# Fitting antibody side chains to a type 1 fimbrial protein

How does an antibody grip a surface made largely of glycine-rich loops? Such loops offer exposed backbone but few side chains to hold, and here they border strands that mix hydrophobic, polar and charged groups. The target is a type 1 fimbrial protein from Enterobacterales, and the binder is an antibody Fv with chains VH and VL. Every structure, gain and loss described here is a computational estimate, not a measurement.

Target sequence: MQLNKTLLAAMVSLGMVSAAQASSGKIDFEGEVVDSACSVEAGDLLQSINFGALSQSSLNGGGMSAPEDINIILKNCDTTTLKNATITFGGATGHGDTFGVSGVDNVGVLLQHGGTTIKPGESVDRALIPGDNTLSFQAMAMGDADGTLKPVGTGKFSGTADFKIDYN

Starting design: VH: EVQLQQSGAELVRPGASVKLSCTASGFTITGQFMHWVKQRPEQGLEWIGRIYPSKGYTRYAPKFQDKATITADTSSNTAYLQLSSLTSEDTAVYYCTRMGLKDPNSEFYWGQGTTLTVSS VL: DIQMTQTTSSLSASLGDRVTISCRASQDIRRYLNWYQQKPDGTVKLLIYYASNLESGVPSRFSGSGSGTDYSLTISNLEQEDIATYFCQQQYGNYLTFGGGTKLEIK

A model of the two together, with the target as the first chain:
């Protein structure tokens, strides 16, 4: 093992001396082939929403950020047999009806479809048309209603919502 | 049929309070925002505030922070607007509305309006 | 607080005309702008949402455009039923605000 540690130390020394000029990366390929009425754009399966810098005072007491759009396009739908889609959202529970986040206290993400809130674990039903069907959602960062006793913290926050689409 | 049915016209004296109602049919007010809007005679529309009825979260325009109180009763599917310390400046038509972030599958609705007259 | 300005408070036009109503926001509202029609009887209805999307059941002679701070509503081929006051309204900020309105009259 001393030879292995000596080789690792030498590789680290030589590698670190040269590391300023080396770069490497990964490209991941993922996908799923399903027996479903529609397909989903790959970019719509993994989306990232950045709310930017939000003032504490704008969120306190049930205040909300400006909305951020989330679109999921159901492509090339064949409605011969399966005429509906149900999209179910999962994620941590935040304050009230919001999705939970980490890093900052008393903030959550409110998810809406057509002005109606989708709670963690809830579903949205869509009657499908042949061809492309767009599911539109909006996300807002939202403070807890009791901004005096539960003020929104400061710092970076992050969270995740998962979705699953079923056809029937 | 979806409707927002508002309470009838009110004639009140200065200094009093009034509570206006807005009952939804054809949808539930739970899980969405309900809004109140003021319109003085021959003037524009002013947003008063909103409520998220299932949790009671409210937000008011600064002008109305000390004038208006918005509440809701989810069991009766009704939103309320209470106005305090009434003056002649409060004479207006008051609308309740479901205004949210719209998509093709959602519907916005406005109530018929409630006329409030503050007169000595 | 985001101020919405409609500089034209009233507008007269003839049947069949094309009219354009302007609305300016005091800051970028990223197309979170609606247009409403208020009939003389006080009835209010949504025409356009998200700057350019036509609400279901609204005649196709209505159209909306704009981005950033500048938005407009266009009515092509003006009809008698279009006599109304038109309001823009932003849904970007924490406090929703309306433009002052543009009253449309038929000559």
């Amino acid at each position: 093992m001393q030879l292995n540690k000596t080789l690792l130390a030498a590789m680290v020394s030589l590698g670190m001396v040269s590391a300023a000029q080396a770069s490497s990366g990964k490209i991941d390929f993922e996908g799923e082939v399903v027996d479903s009425a529609c397909s989903v754009e790959a970019g719509d399966l993994l989306q990232s929403i950045n709310f930017g810098a939000l003032s504490q005072s704008s969120l306190n007491g049930g205040g909300m950020s400006a909305p951020e759009d989330i679109n999921i396009i159901l492509k090339n739908c064949d409605t011969t047999t399966l005429k509906n889609a149900t999209i179910t959202f999962g994620g941590a529970t935040g304050h009230g009806d919001t999705f939970g986040v980490s890093g900052v206290d008393n903030v959550g993400v409110l998810l809406q479809h057509g002005g109606t809130t989708i709670k963690p674990g809830e579903s949205v039903d869509r009657a499908l048309i042949p061809g492309d069907n767009t599911l539109s959602f909006q996300a807002m960062a939202m403070g807890d209603a009791d901004g005096t006793l539960k003020p929104v913290g400061t710092g970076k926050f992050s969270g995740t919502a998962d979705f699953k689409i079923d056809y029937n | 049929e979806v409707q927002l049915q508002q309470s009838g016209a009110e004639l009140v004296r200065p200094g009093a309070s009034v509570k206006l109602s807005c009952t939804a049919s054809g949808f539930t007010i739970t899980g969405q925002f309900m809004h109140w809007v003021k319109q003085r005679p021959e003037q524009g529309l002013e947003w008063i505030g909103r409520i998220y009825p299932s949790k009671g979260y409210t937000r008011y325009a600064p002008k109305f922070q000390d004038k208006a109180t918005i509440t809701a009763d989810t069991s009766s599917n009704t939103a309320y607007l209470q106005l305090s310390s009434l003056t002649s400046e409060d004479t207006a038509v008051y609308y309740c509305t479901r205004m949210g972030l719209k998509d093709p599958n959602s519907e916005f609705y406005w109530g018929q309006g409630t006329t409030l007259t503050v007169s000595s | 607080d985001i101020q919405m300005t409609q500089t034209t408070s009233s507008l007269s036009a003839s049947l069949g005309d094309r009219v354009t109503i302007s609305c300016r926001a005091s800051q970028d509202i990223r197309r979170y702008l609606n247009w409403y029609q208020q009939k003389p009887d006080g009835t209010v209805k949504l025409l356009i949402y998200y700057a350019s999307n036509l609400e279901s059941g609204v005649p196709s002679r209505f159209s909306g455009s704009g981005s950033g701070t500048d938005y407009s509503l266009t009515i092509s081929n003006l009809e008698q039923e279009d006599i109304a006051t038109y309001f823009c309204q932003q849904q970007y900020g924490n406090y929703l605000t309306f433009g002052g309105g543009t009253k449309l009259e038929i000559k």

Numbering runs sequentially along each chain, without an antibody numbering scheme. Each variant is built on, and compared with, the best design so far.

## VH R50L and Y52K

Combining VH R50L and Y52K gives a large predicted loss. In the starting CDR-H2, R50 hydrogen-bonds to the backbone of target G62, while Y52 packs against and hydrogen-bonds to target D97 and T117. Leucine has no side-chain donor and lysine has no ring, so either change could be responsible. The variant cannot be placed reliably on the target, and the starting design stays.

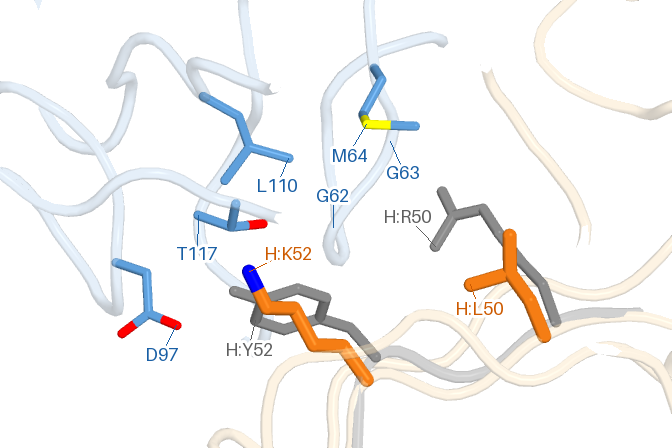
VH R50L and Y52K laid onto the earlier pose near target G62, D97 and T117, with old side chains gray, new ones orange and target residues blue. These views use one predicted model apiece and draw its polar contacts as dashes; some don't hold up in repeat predictions, and the text doesn't count them.

## VH N105T

VH N105T, in CDR-H3, is predicted to be neutral. Asparagine only grazes target R126, and threonine only grazes target H113, while VH D103 loses its hydrogen bond to that histidine. Neither small polar side chain seems to contribute much, and the change is not kept.

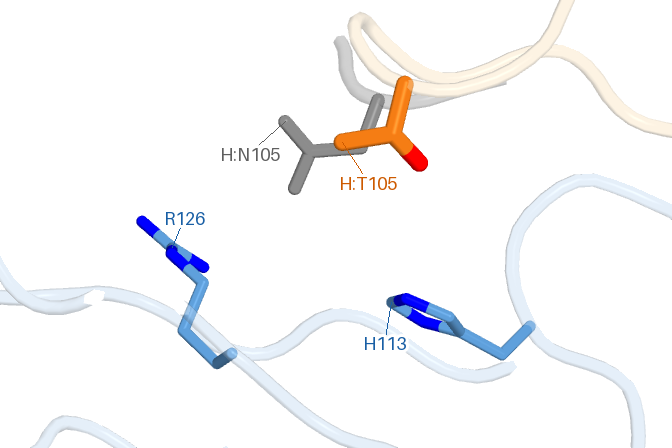
VH N105T with target H113 and R126.

## VH N105Y and E107K

With VH N105Y and E107K, the antibody is predicted to bind more tightly. Y105 packs against target R126, plausibly because a broad ring suits arginine's flat, charged end. K107 brushes target G114, whereas glutamate had no steady contact.

Elsewhere, VH K102 gains a salt bridge to target D69, and VH L101 loses its contacts with target P67, G115 and M140. Neither change can take sole credit, and both are carried forward.

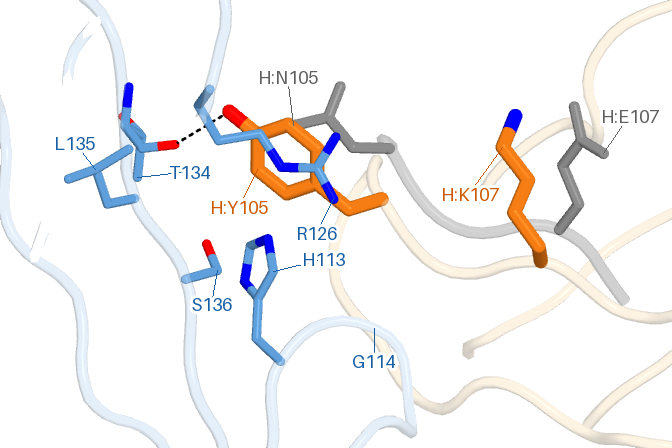
VH N105Y and E107K with target H113, G114, R126 and S136.

## VH Y105E and VL Y32R

The pair VH Y105E and VL Y32R ranks far worse. It removes the ring lying against target R126 and the CDR-L1 ring lying against target P67. Glutamate might seem a natural partner for arginine, but no dependable complex emerges to show such a pairing. Lost aromatic packing at either position could explain the result, and both tyrosines stay.

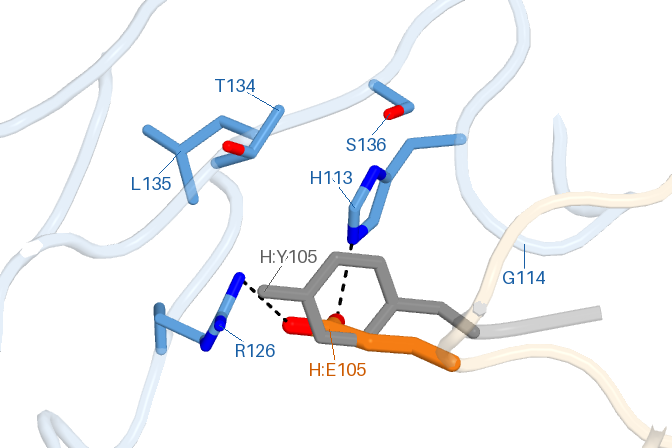
VH Y105E with target H113, R126 and S136.

## VH L101F

VH L101F brings a predicted gain. Leucine in this CDR-H3 position packs only on target Q138. Phenylalanine reaches target P67 and M140 as well, and the backbone hydrogen bond with target G115 returns. The larger ring probably covers this mostly hydrophobic patch more fully.

VH D103 also gains a salt bridge to target R126, and VL Y50 hydrogen-bonds to target D69 as VH K102 lets go of it. This variant becomes the best design so far.

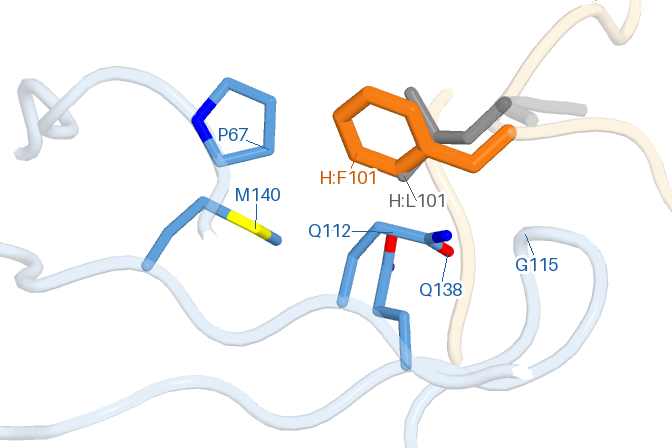
VH L101F with target P67, G115, Q138 and M140.

## VH K102Y

VH K102Y is predicted to bind far more weakly. The lysine has no steady target contact in the best design so far, yet the tyrosine variant finds no reliable binding position. Contacts do not explain this, though a bulky ring might disturb the CDR-H3 loop. Lysine is retained.

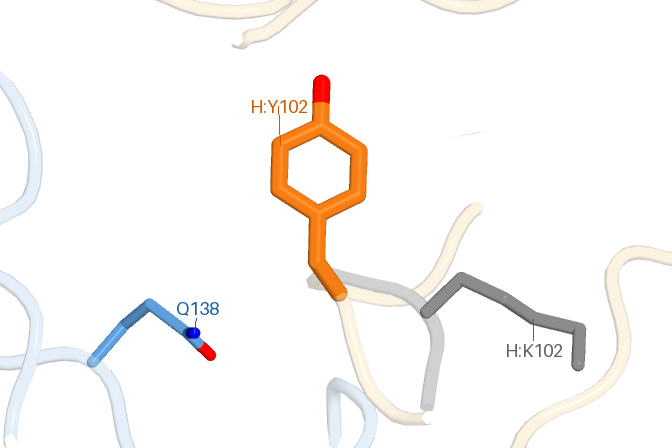
VH K102Y laid onto the earlier pose beside target Q138.

## VH G100R

For VH G100R, the predicted loss is large. This CDR-H3 glycine lightly touches target G115, and with arginine the complex becomes uncertain. There may be no room for a side chain, or the loop may need backbone angles that glycine adopts most easily. The change is dropped.

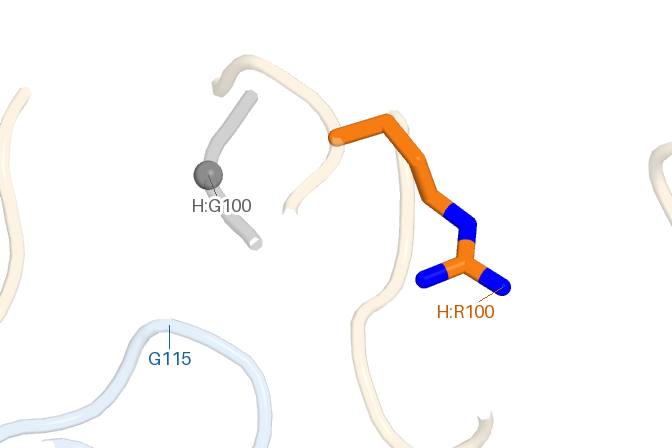
VH G100R with target G115.

## VL R30S

VL R30S is predicted to be strongly deleterious. The CDR-L1 arginine forms a salt bridge with target E68, whereas the short, uncharged serine makes no lasting contact. VH F101 also loses its backbone bond with target G115, and VH D103 its packing on target G114. The charge pair may help seat the whole Fv, and R30 stays.

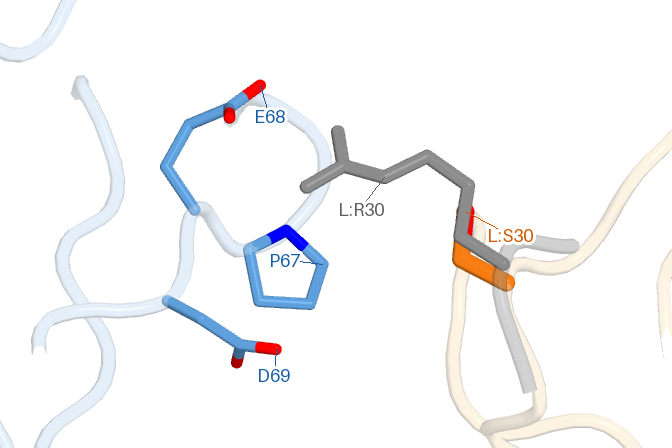
VL R30S with target P67, E68 and D69.

## VH R50L and R59Y

Together, VH R50L and R59Y rank much worse. Of these CDR-H2 arginines, R50 now lightly touches target G62, G63 and M64, and R59 hydrogen-bonds to the backbone of target N60. The variant has no trustworthy placement and is discarded. R50L has now featured in two large predicted losses, but never alone.

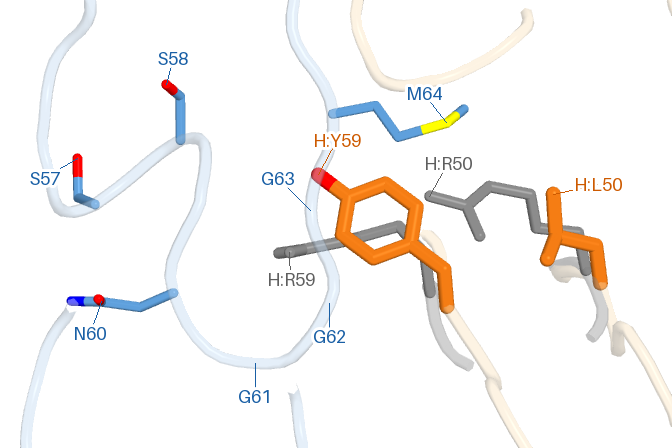
VH R50L and R59Y laid onto the earlier pose near target N60, G62, G63 and M64.

## VH Y57I

VH Y57I is predicted to bind worse. The CDR-H2 tyrosine hydrogen-bonds to target H95 and D144 and packs on target H95, M142 and A145. Isoleucine packs on target G62, M142 and A145 but forms neither hydrogen bond.

VH F101 also loses its packing on target M140 and its backbone bond with target G115, although VH K102 regains its salt bridge. Hydrophobic contact alone seems insufficient here, so tyrosine remains.

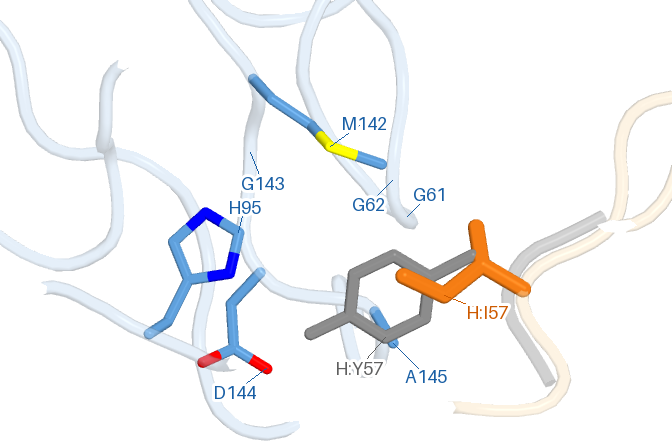
VH Y57I with target G62, H95, M142, D144 and A145.

## VH D103Y

A large predicted loss follows VH D103Y. The CDR-H3 aspartate packs on target G114 and forms a salt bridge with target R126. Tyrosine removes the charge and adds bulk, either of which could matter, and its contacts cannot be modelled with confidence. Aspartate is kept.

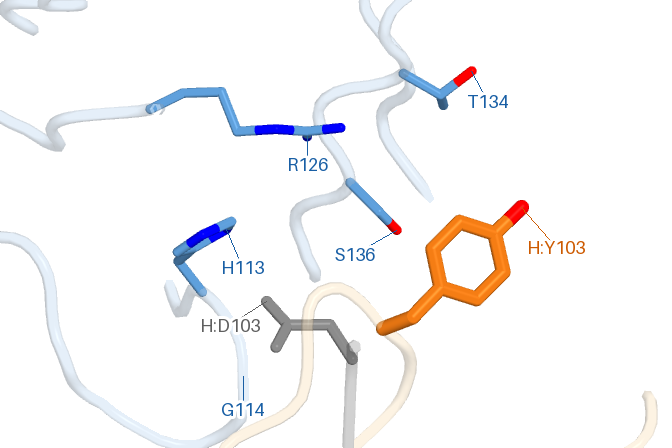
VH D103Y with target H113, G114 and R126.

## VH K55E and M99F

The variant carrying VH K55E and M99F is predicted to bind much worse. In CDR-H2, glutamate keeps the lysine's packing on target G96 and adds a hydrogen bond to the backbone of target D97, but it brings two negative charges close together. Repulsion is a plausible cause.

Position 99 in CDR-H3 has no steady target contact with either side chain, though phenylalanine could disturb the antibody internally. Neither change is adopted.

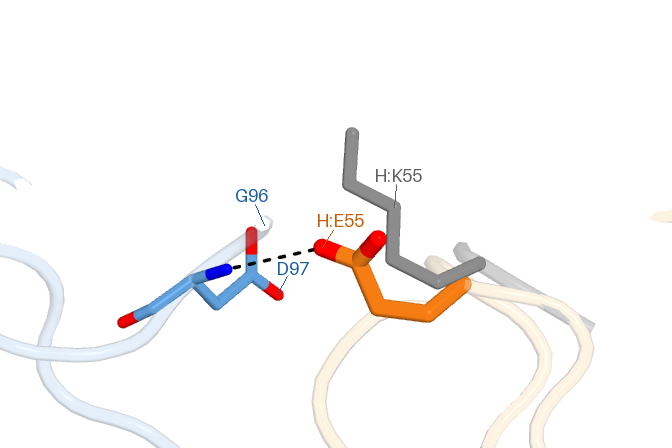
VH K55E with target G96 and D97.

## VH Y57H

VH Y57H ranks far worse. Histidine packs on target G62, M142, D144 and A145 and hydrogen-bonds to the backbone of A145, but it lacks tyrosine's hydrogen bonds to target H95 and D144. As with isoleucine, VH F101 loses its hold on target G115 and M140.

Both replacements are shorter than tyrosine, suggesting that reach matters, although the contacts do not explain why histidine fares worse than isoleucine. Y57 stays.

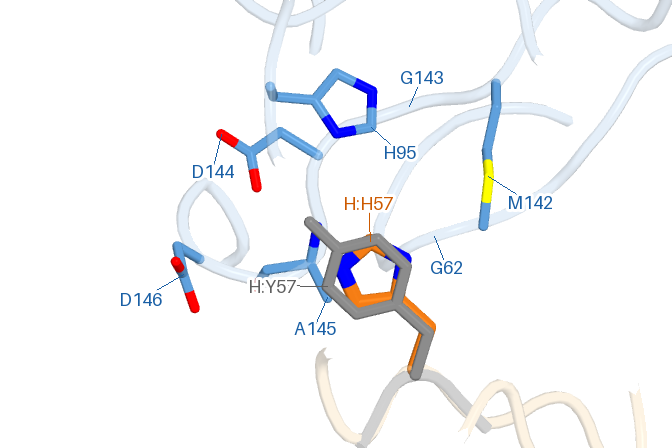
VH Y57H with target H95, M142, D144 and A145.

## VH G100E

VH G100E is predicted to be highly deleterious. Glutamate replaces the glycine beside target G115 and, like arginine, leaves no reliable complex. Since both charges give large predicted losses, space or backbone shape is a likelier explanation than the sign of the charge. Glycine remains.

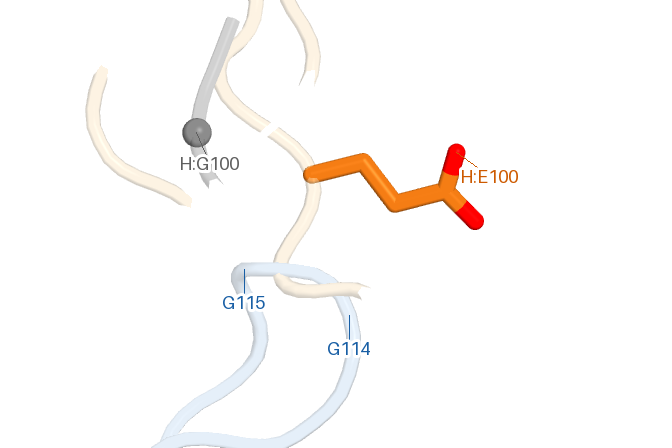
VH G100E laid onto the earlier pose near target G114 and G115.

## VH R59Y

On its own, VH R59Y is predicted to bind better. It trades arginine's hydrogen bond to the backbone of target N60 for packing along target G61, G62 and G63. Glycines leave the backbone exposed, which probably suits a flat ring.

VL N94 gains packing on target G63, and VH Y57 shifts from target H95 toward G96 and D146, so its bond to H95 appears dispensable. VH S54 loses a hydrogen bond to target D97. R59Y is carried forward, and its gain points to R50L as the cause of their joint loss.

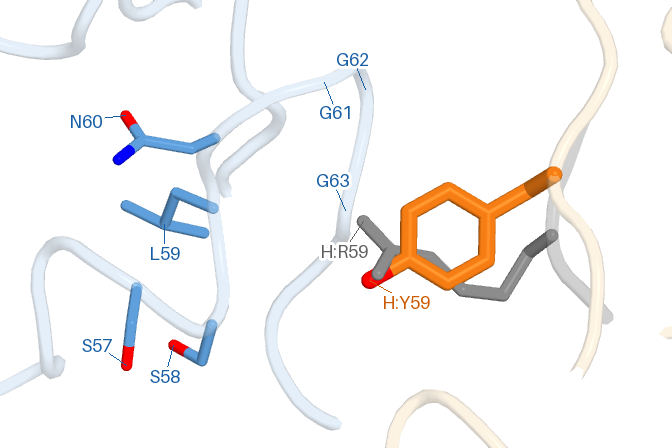
VH R59Y with target N60, G61, G62 and G63.

## VL Y92H

With VL Y92H, predicted binding is much weaker. Both rings pack on target A66 from CDR-L3, so the local contacts explain little. Farther away, VH Y52 loses its hydrogen bond to target T117 and VH S106 its packing on target G114, perhaps because the smaller ring lets the Fv shift. Tyrosine is retained.

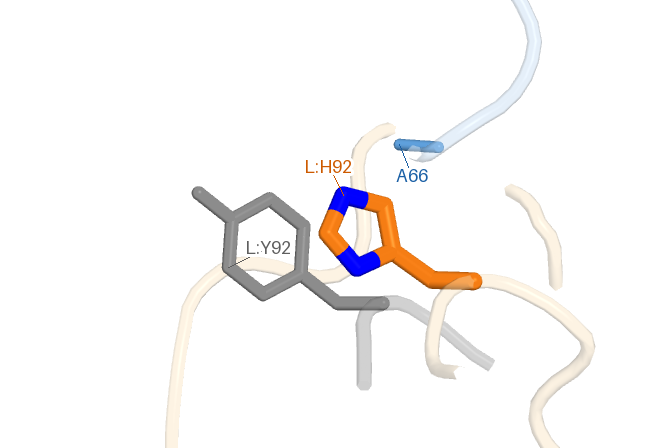
VL Y92H with target A66.

## VH P104D and VL Y95S

VH P104D with VL Y95S produces a large predicted loss. In CDR-H3, proline barely reaches target S136, while aspartate forms a salt bridge with target R126. VL position 95 has no steady target contact before or after.

Despite some new contacts elsewhere, VH Y59 loses its packing on target G61 and VH S106 on target G114. Removing proline's rigidity or tyrosine's support within the antibody may outweigh the new charge pair. Neither change is kept.

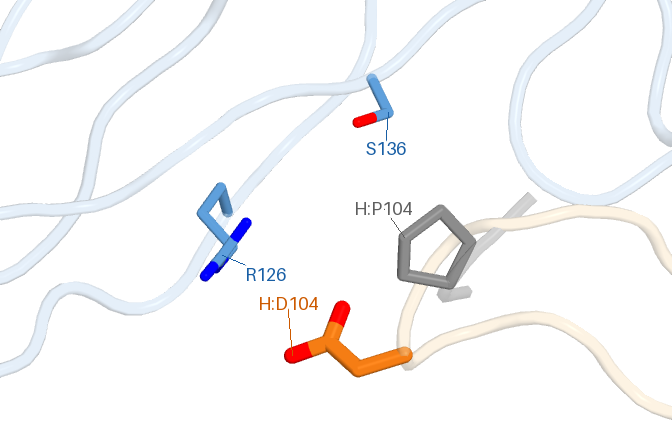
VH P104D with target R126 and S136.

## The resulting design

The best design overall carries VH R59Y, L101F, N105Y and E107K, with VL unchanged. It is predicted to bind far more tightly than the starting design, and its modelled interface is moderately confident.

Final design: VH: EVQLQQSGAELVRPGASVKLSCTASGFTITGQFMHWVKQRPEQGLEWIGRIYPSKGYTYYAPKFQDKATITADTSSNTAYLQLSSLTSEDTAVYYCTRMGFKDPYSKFYWGQGTTLTVSS VL: DIQMTQTTSSLSASLGDRVTISCRASQDIRRYLNWYQQKPDGTVKLLIYYASNLESGVPSRFSGSGSGTDYSLTISNLEQEDIATYFCQQQYGNYLTFGGGTKLEIK

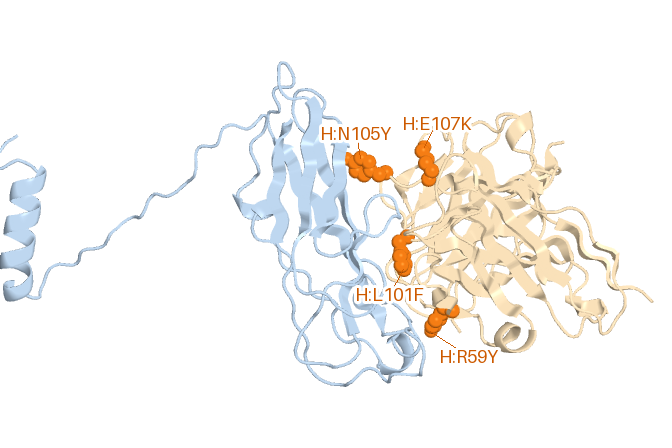
The whole final complex, with the target pale blue, the binder pale orange and side chains that differ from the start as orange spheres.

## What this target wants from a binder

The predictions favor aromatic rings at selected positions. In the final model, VH Y59 lies along target G61 to G63, and VH F101 covers target M64, P67 and M140. VH Y105, introduced together with K107, packs on target H113, R126 and S136. Tyrosine is also favored over the replacements tried at VH 57 and VL 92, while VH Y52 and VL Y32 make interface contacts but were only changed in pairs.

Around these rings, the predictions favor complementary charges and hydrogen bonds to exposed backbone. VL R30 pairs with target E68 and VH K55 with target D97, while VH R50 and D103 bond to the backbone of target G62 and G114, respectively.

They disfavor long charged side chains at VH G100, tyrosine at VH 102 or 103 and, less certainly, an acid beside target D97. A residue with few target contacts is not necessarily free to change, and a new salt bridge does not guarantee a predicted gain.